Scientist: The target is a DUF4926 domain-containing protein from Cyanobacteriota: MIKPDLFDVVELLVDISESGLQAGDHGAIVEKYSDRAYEVEFTNPEGETLALHTLSPEQFIVVWQAKTQTWVSISDRITAAVQTLSEERQQEVLNFTRSLYKNYFRGL

The starting minibinder is: NMEDEEKIARLKTLYGFADKYTEFIGNTQALIARQRADGSSKAMADAAQNQELVDMFTAFLKMALRAIKKLLQ

Predicted structure:
Amino acid sequence: MIKPDLFDVVELLVDISESGLQAGDHGAIVEKYSDRAYEVEFTNPEGETLALHTLSPEQFIVVWQAKTQTWVSISDRITAAVQTLSEERQQEVLNFTRSLYKNYFRGL
Amino acid sequence: NMEDEEKIARLKTLYGFADKYTEFIGNTQALIARQRADGSSKAMADAAQNQELVDMFTAFLKMALRAIKKLLQ
């Protein structure tokens, strides 16, 4: 389980409409208030703050760990994103994943 | 507001992370240069993706440097 830490790069799992942010947008952790509350900064290309939000770990996933300078593998990112979903949503992910095997092995 | 010892510890942390962002950027720029020299369609596509990462991390580096500047004021 990857624990978010200072200056890790994260990816949103949810939209934050009041700031024009959407799922998939990237930010950097600038403060850790607790294991349940992280301050994440989103910037324009010049590094100016577009938005600063206190987020819970269910609202994002870590994609790059600053301490080790390592990318989080796609499989670990999928695991992290799925863990916060309801059982119904997890079943939908499993169903979709299963369908990829069928298409892959049939040559499409 | 912040005790001097706490301020020094935070500066060390911010400098450490700024160094890590700089190291990532430098390593990735070297990779981009090799990919562009390769010139294949795949290498050029990979270079473009890596350039987007350089741009993003550069923005985060600028953010970290601003935080350092604020603490030194």

Where do they meet?

Colleague: Two binder helices cover a surface of target strands and loops. Helix 1 lies against the target's Phe7, Trp64, Ala66 and Gln69. Helix 2 runs from its Trp71, across Val9 and Ala28, to Glu41 and the loop from Asn44 to Thr49. All the structures and outcomes here are computed predictions, not measurements.

Scientist: Binder Lys20, on helix 1, rests against the target's Ala66, Lys67 and Gln69. Is Lys20Glu an upgrade or a downgrade?

Colleague: A predicted downgrade, so lysine stays. Glutamate still touches target Gln69 and adds a backbone hydrogen bond, but leaves the other two residues. A negative charge may be poorly suited to this spot.

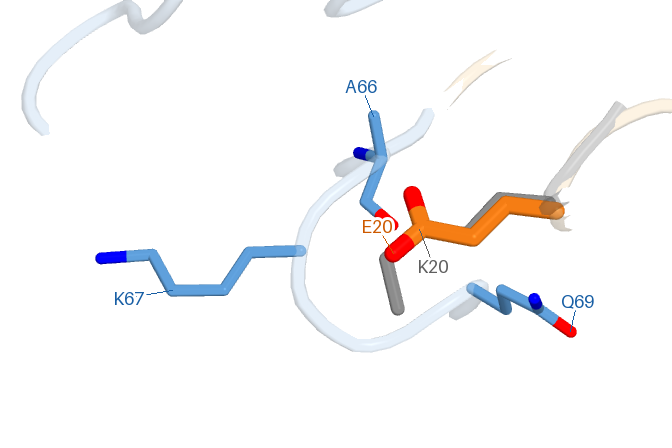
Lys20Glu beside target Ala66, Lys67 and Gln69, with the old side chain gray, the new one orange and target residues blue. Throughout, dashed lines are the polar contacts of just the one model drawn; some don't hold up in repeat predictions, and the text doesn't count them.

Scientist: Binder Arg10 forms a salt bridge with target Glu31, and Ala59, on helix 2, touches target Pro45. With Arg10Pro/Ala59Glu, which way would binding move?

Colleague: Sharply downward, most likely, and neither mutation is kept. The mutant can't be placed reliably on the target. Proline may disrupt helix 1, and glutamate may be repelled by the target's acidic loop, but their effects can't be separated.

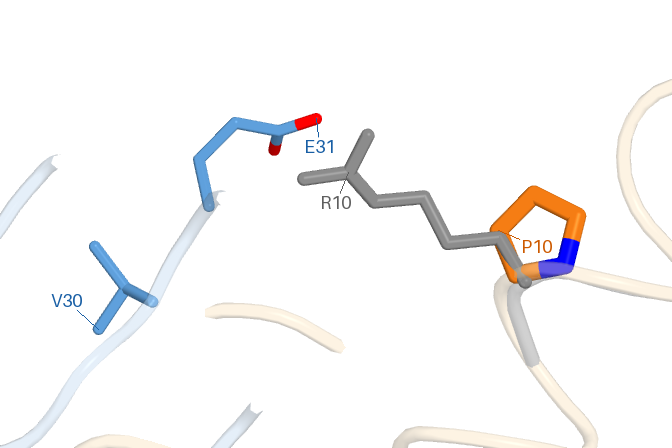
Arg10Pro near target Val30 and Glu31, with the mutant laid onto the earlier design's pose.

Scientist: Binder Ala67, late in helix 2, makes no consistent contact with the target. Is binding better after Ala67Lys, or not?

Colleague: Far better, by prediction, and this becomes the best design so far. Lysine forms a salt bridge with target Glu41. Its length probably lets it reach a surface that alanine couldn't, bringing a positive charge to an acidic residue.

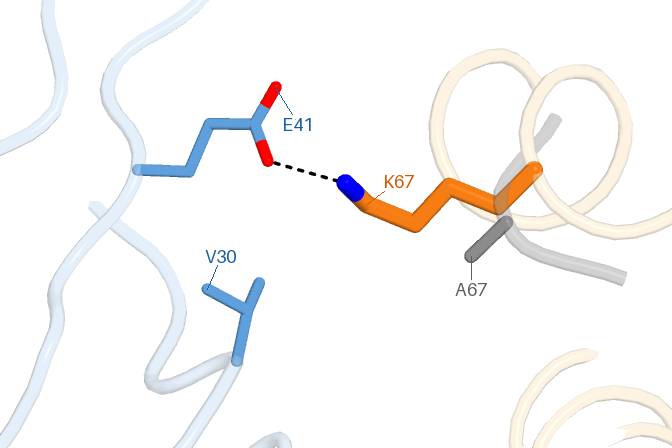
Ala67Lys with target Val30 and Glu41.

Scientist: Binder Glu23 hydrogen-bonds to target Gln69, while binder Phe60 covers the target's Val9, Gly27 and Ala28. Does Glu23Asp/Phe60Ala weaken or strengthen the association?

Colleague: It's predicted to weaken it greatly, so both are dropped. No dependable bound arrangement emerges. Alanine may leave a gap over the target's strands, and aspartate has less reach than glutamate, but neither can be blamed alone.

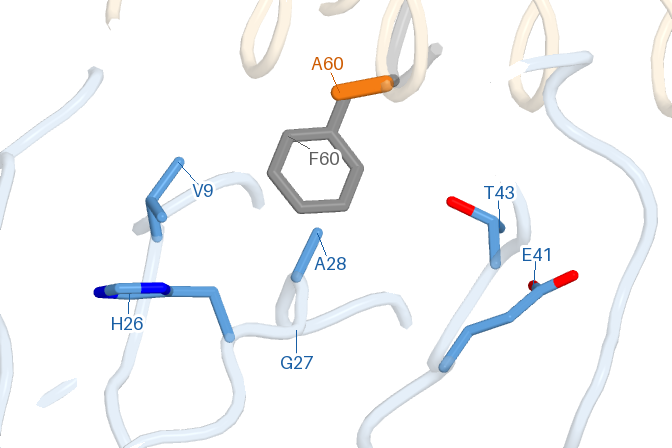
Phe60Ala among target Val9, Gly27, Ala28 and Thr43.

Scientist: On helix 2, Lys62 lies against target Glu46. Can you tell me whether Lys62Thr damages the interface?

Colleague: No, binding likely holds, though without a gain it isn't carried forward. Threonine touches target Gly47 instead. Binder Lys67 picks up target Val30, while binder Arg66 loses its hydrogen bond to the target's Glu46 backbone. These small exchanges may cancel out.

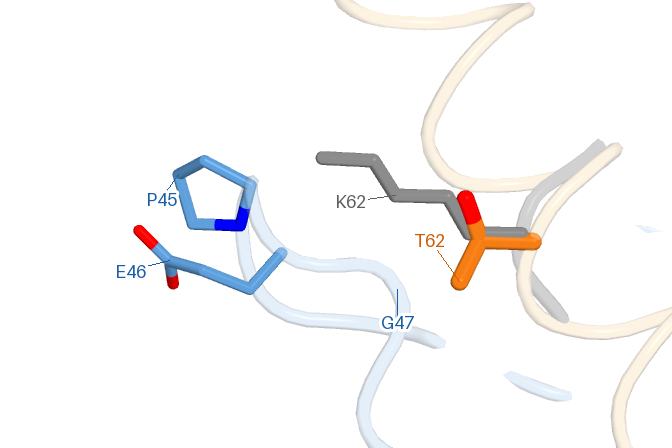
Lys62Thr beside target Pro45, Glu46 and Gly47.

Scientist: On helix 1, Phe17 meets target Phe7, and Phe24 meets target Trp64 and Trp71. Is Phe17Leu/Phe24Val a step up or down?

Colleague: A large step down in predicted binding, so both rings stay. Leucine touches target Phe7 and Val30, while valine keeps only Trp64. Contacts appear elsewhere with target Gln69 and Trp71, but binder Tyr21 loses its hydrogen bond to the target's Phe7 backbone and its contact with Trp64. Removing both rings may loosen the fit against this aromatic patch.

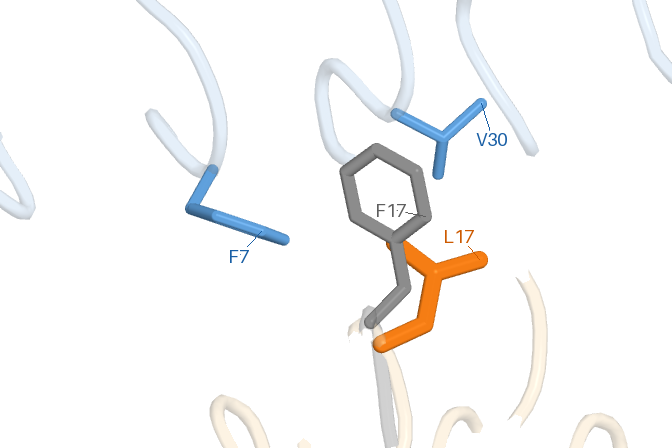
Phe17Leu near target Phe7 and Val30, with the old binder laid onto the new pose.

Scientist: Binder Arg66 donates a hydrogen bond to the backbone of target Glu46. If the best design so far acquires Arg66Glu, where does binding go?

Colleague: Probably nowhere, and arginine stays. Glutamate has no lasting contact with the target, which suggests that the hydrogen bond contributes little, perhaps because water can replace it.

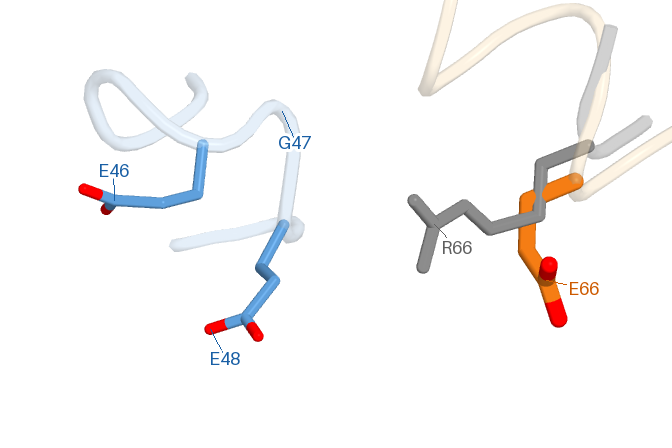
Arg66Glu beside target Glu46, Gly47 and Glu48.

Scientist: Back to binder Phe60, over target Val9, Gly27 and Ala28. Does Phe60Val improve binding, or not?

Colleague: Not in the prediction; it's about unchanged, and isn't kept. Valine only grazes target Ala28 and Thr43. Meanwhile, binder Lys20 and Phe24 gain contact with target Phe7, and binder Arg10 loses its salt bridge. Adjustments along helix 1 may compensate for the missing ring.

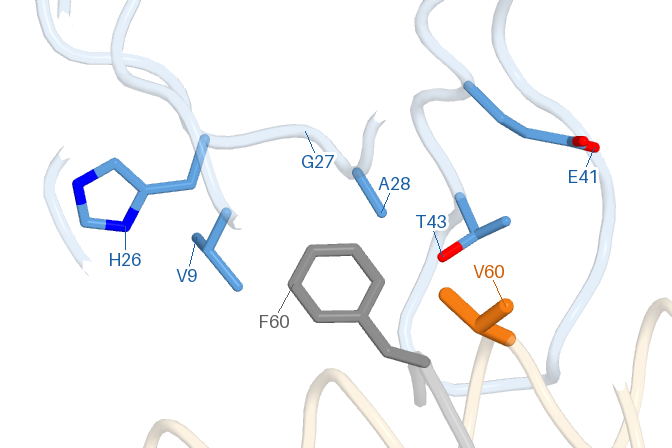
Phe60Val among target Val9, Gly27, Ala28 and Thr43.

Scientist: Binder Lys20 currently touches target Ala66 and Gln69. Does Lys20Ser weaken or strengthen the association?

Colleague: Neither, as modelled, so lysine remains. Serine hydrogen-bonds to the backbone of target Ala66. Since a small neutral residue serves here, glutamate's earlier cost more plausibly came from adding an acid than from losing lysine.

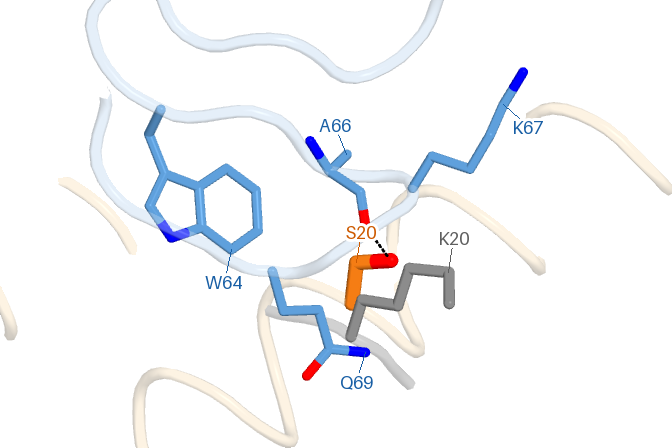
Lys20Ser with target Trp64, Ala66, Lys67 and Gln69.

Scientist: Binder Met63 contacts target Val30, Glu41, Thr43 and Gly47, and binder Lys67 pairs with that same Glu41. Does Met63Ala/Lys67Ile damage the interface?

Colleague: No, it likely benefits binding, and this is now the best design so far. Alanine sits against target Gly47, with a hydrogen bond between their backbones, while isoleucine has no regular target partner. The binder shifts: its Lys20 trades target Ala66 and Gln69 for Phe7, its Phe24 gains target Phe7 and Ala66, and the salt bridges from its positions 10 and 67 go. A smaller residue at 63 may let the helix approach the loop, though neither mutation is tested alone.

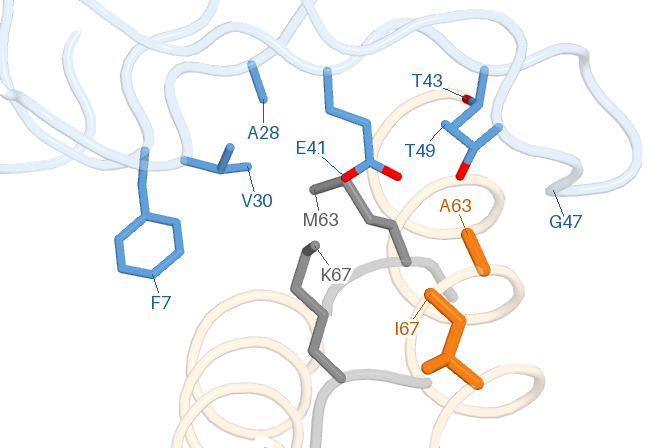
Met63Ala/Lys67Ile near target Val30, Glu41, Thr43 and Gly47.

Scientist: Binder Phe17 now rests on target Phe7 and Val30. Is Phe17Arg an upgrade or a downgrade?

Colleague: A predicted upgrade, and it's carried forward. Arginine touches the same two residues, and binder Phe60 loses contact with target Glu41, so contacts alone don't explain the gain. Arginine's hydrocarbon stem may preserve the packing while its charge complements nearby target acids.

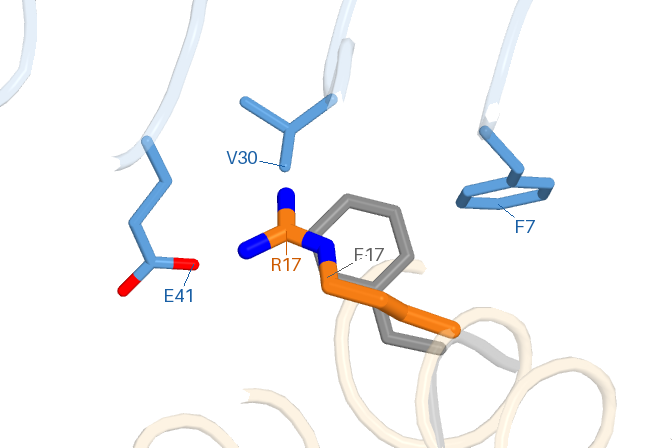
Phe17Arg with target Phe7, Val30 and Glu41.

Scientist: Binder Arg66 now hydrogen-bonds to the backbones of target Glu46 and Gly47. Which direction would Arg66Lys move binding?

Colleague: It probably stays flat, so arginine is retained. Lysine keeps the bond to target Glu46 and exchanges Gly47 for a salt bridge with Glu48. With glutamate also tolerated earlier, charge seems to matter little at this position.

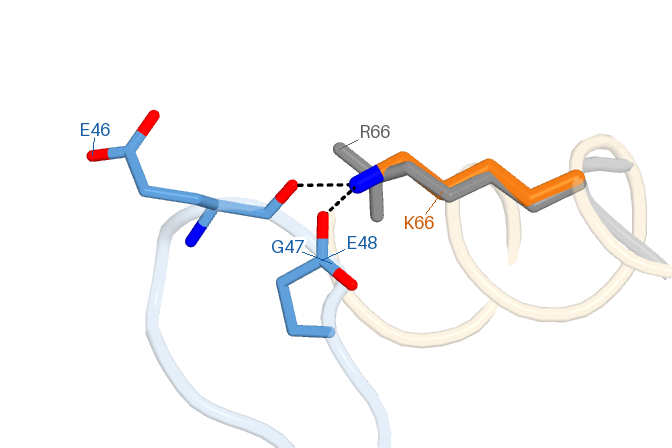
Arg66Lys beside target Glu46, Gly47 and Glu48.

Scientist: On helix 2, Phe57 nestles against target Val9 and Trp64. Is binding any better after Phe57Leu?

Colleague: No, it's expected to be about the same, and the mutant is set aside. Leucine just brushes target Val9, and binder Glu23 loses its hydrogen bond to target Gln69. A smaller hydrophobic residue may suffice because its neighbours still cover the patch.

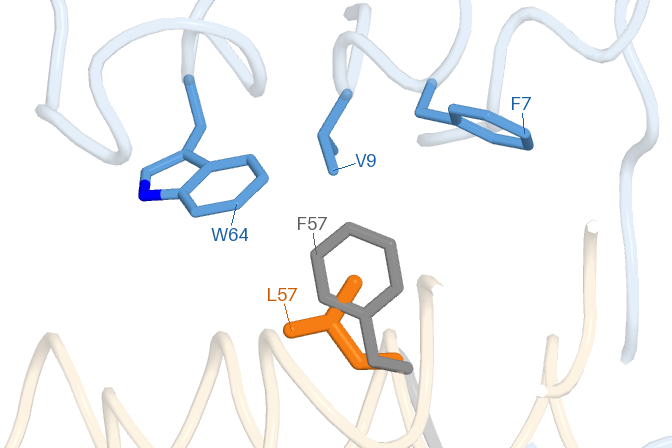
Phe57Leu with target Phe7, Val9 and Trp64.

Scientist: One turn away, binder Leu53 touches target Trp64 and Trp71. Does Leu53Val strengthen or weaken the association?

Colleague: It weakens it in the prediction, so leucine stays. Valine meets both tryptophans too, leaving no obvious missing contact. Being shorter and branched next to the backbone, it may fit less snugly or favor the helix less.

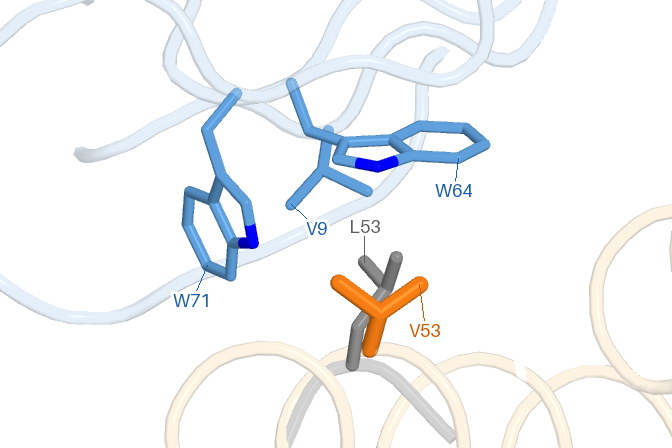
Leu53Val with target Val9, Trp64 and Trp71.

Scientist: Binder Ala59 sits against target Pro45. Would Ala59Ser harm the interface?

Colleague: No, binding likely holds, and the best design so far stands. Serine hydrogen-bonds to the backbones of target Asn44 and Pro45, and binder Lys62 and Arg66 add loop contacts. The new bonds may only repay the cost of taking those polar groups out of water.

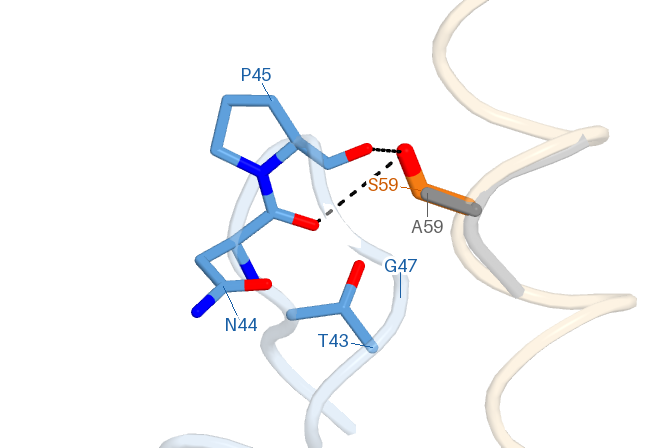
Ala59Ser beside target Thr43, Asn44, Pro45 and Gly47.

Scientist: Binder Arg17 lies across target Phe7 and Val30. Supposing the design acquires Arg17Ile, which way does binding move?

Colleague: Far downward, most likely, so arginine stays. Isoleucine keeps target Phe7 but loses Val30. Both reach and charge may count: phenylalanine spans the two residues without a charge, and arginine spans them with one.

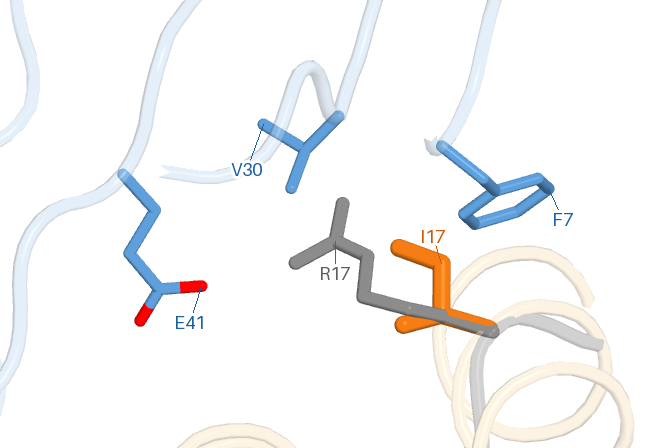
Arg17Ile with target Phe7, Val30 and Glu41.

Scientist: Binder Phe60 now covers target Gly27, Ala28 and Thr43. Is binding better with Phe60His, or not?

Colleague: Not better; computed binding is about level, and phenylalanine remains. Histidine touches target Ala28, Glu41 and Thr43 and hydrogen-bonds to Glu41, while binder Met56 loses target His26. The polar contact may offset the lost packing.

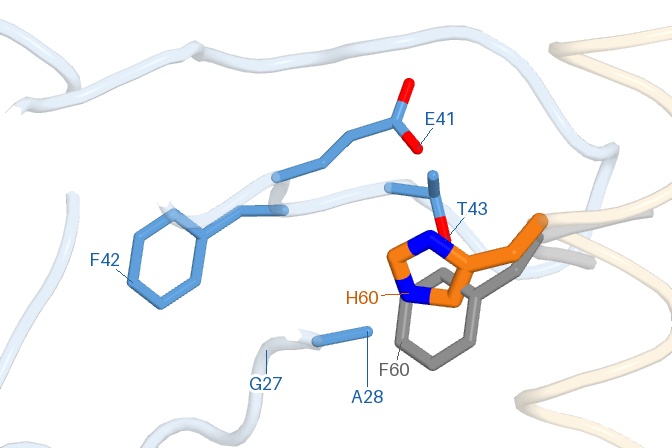
Phe60His among target Gly27, Ala28, Glu41 and Thr43.

Scientist: Binder Phe24 contacts target Phe7, Trp64, Ala66 and Gln69, and binder Phe57 contacts target Val9 and Trp64. Does Phe24Leu/Phe57Leu weaken or strengthen the association?

Colleague: It's predicted to do neither, and isn't adopted. Binder Leu24 keeps target Trp64 and Gln69, while Leu57 scarcely reaches target Val9. The binder also loses Glu23's hydrogen bond and Ala59's contact with target Pro45. Leucine apparently supplies enough hydrophobic bulk at both positions.

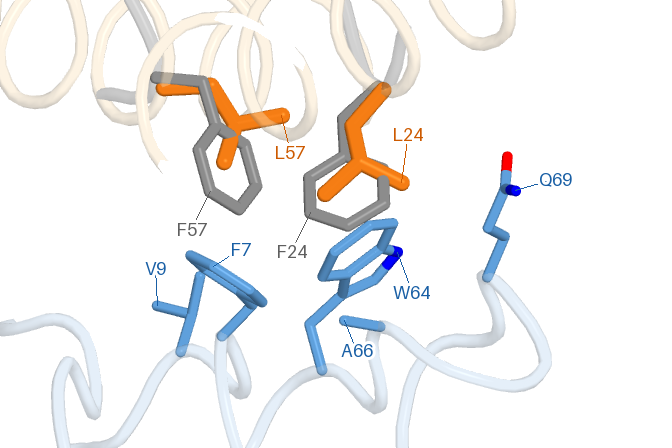
Phe24Leu/Phe57Leu with target Phe7, Val9, Trp64, Ala66 and Gln69.

Scientist: Which design is best overall?

Colleague: The one carrying Phe17Arg/Met63Ala/Ala67Ile relative to the start. Its interface is modelled with confidence, and its predicted binding is far better than the starting design's: NMEDEEKIARLKTLYGRADKYTEFIGNTQALIARQRADGSSKAMADAAQNQELVDMFTAFLKAALRIIKKLLQ

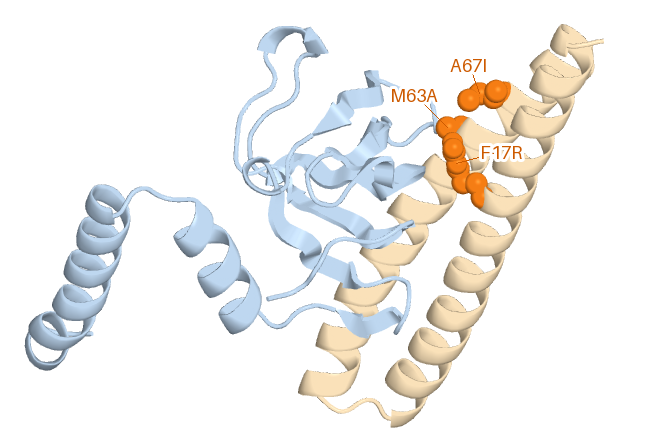
The final complex, with the target pale blue, the binder pale orange and side chains that differ from the start as orange spheres.

Scientist: So what does this target want from a binder?

Colleague: The predictions favor hydrophobic coverage of the target's Phe7, Val9, Trp64 and Trp71, supplied by binder Tyr21, Phe24, Leu53, Met56 and Phe57, although Tyr21 and Met56 are never varied. Binder position 17 does best with arginine, long and positive, and 53 prefers leucine to valine. Leucine is tolerated at 24 and 57, and valine or histidine at 60.

Near the target's Glu41 and adjoining loop, lysine at binder position 67 is favored over alanine when 63 is methionine, but alanine at 63 with isoleucine at 67 does better still. Positions 59, 62 and 66 accept the polar replacements tried singly, with no predicted gain.

The predictions argue against glutamate at binder position 20 and against short, branched replacements such as isoleucine at 17 or valine at 53. They also disfavor Arg10Pro/Ala59Glu, Glu23Asp/Phe60Ala and Phe17Leu/Phe24Val, each judged only as a pair. Overall, they favor side chains sized to fit the target's surface over simply adding hydrogen bonds.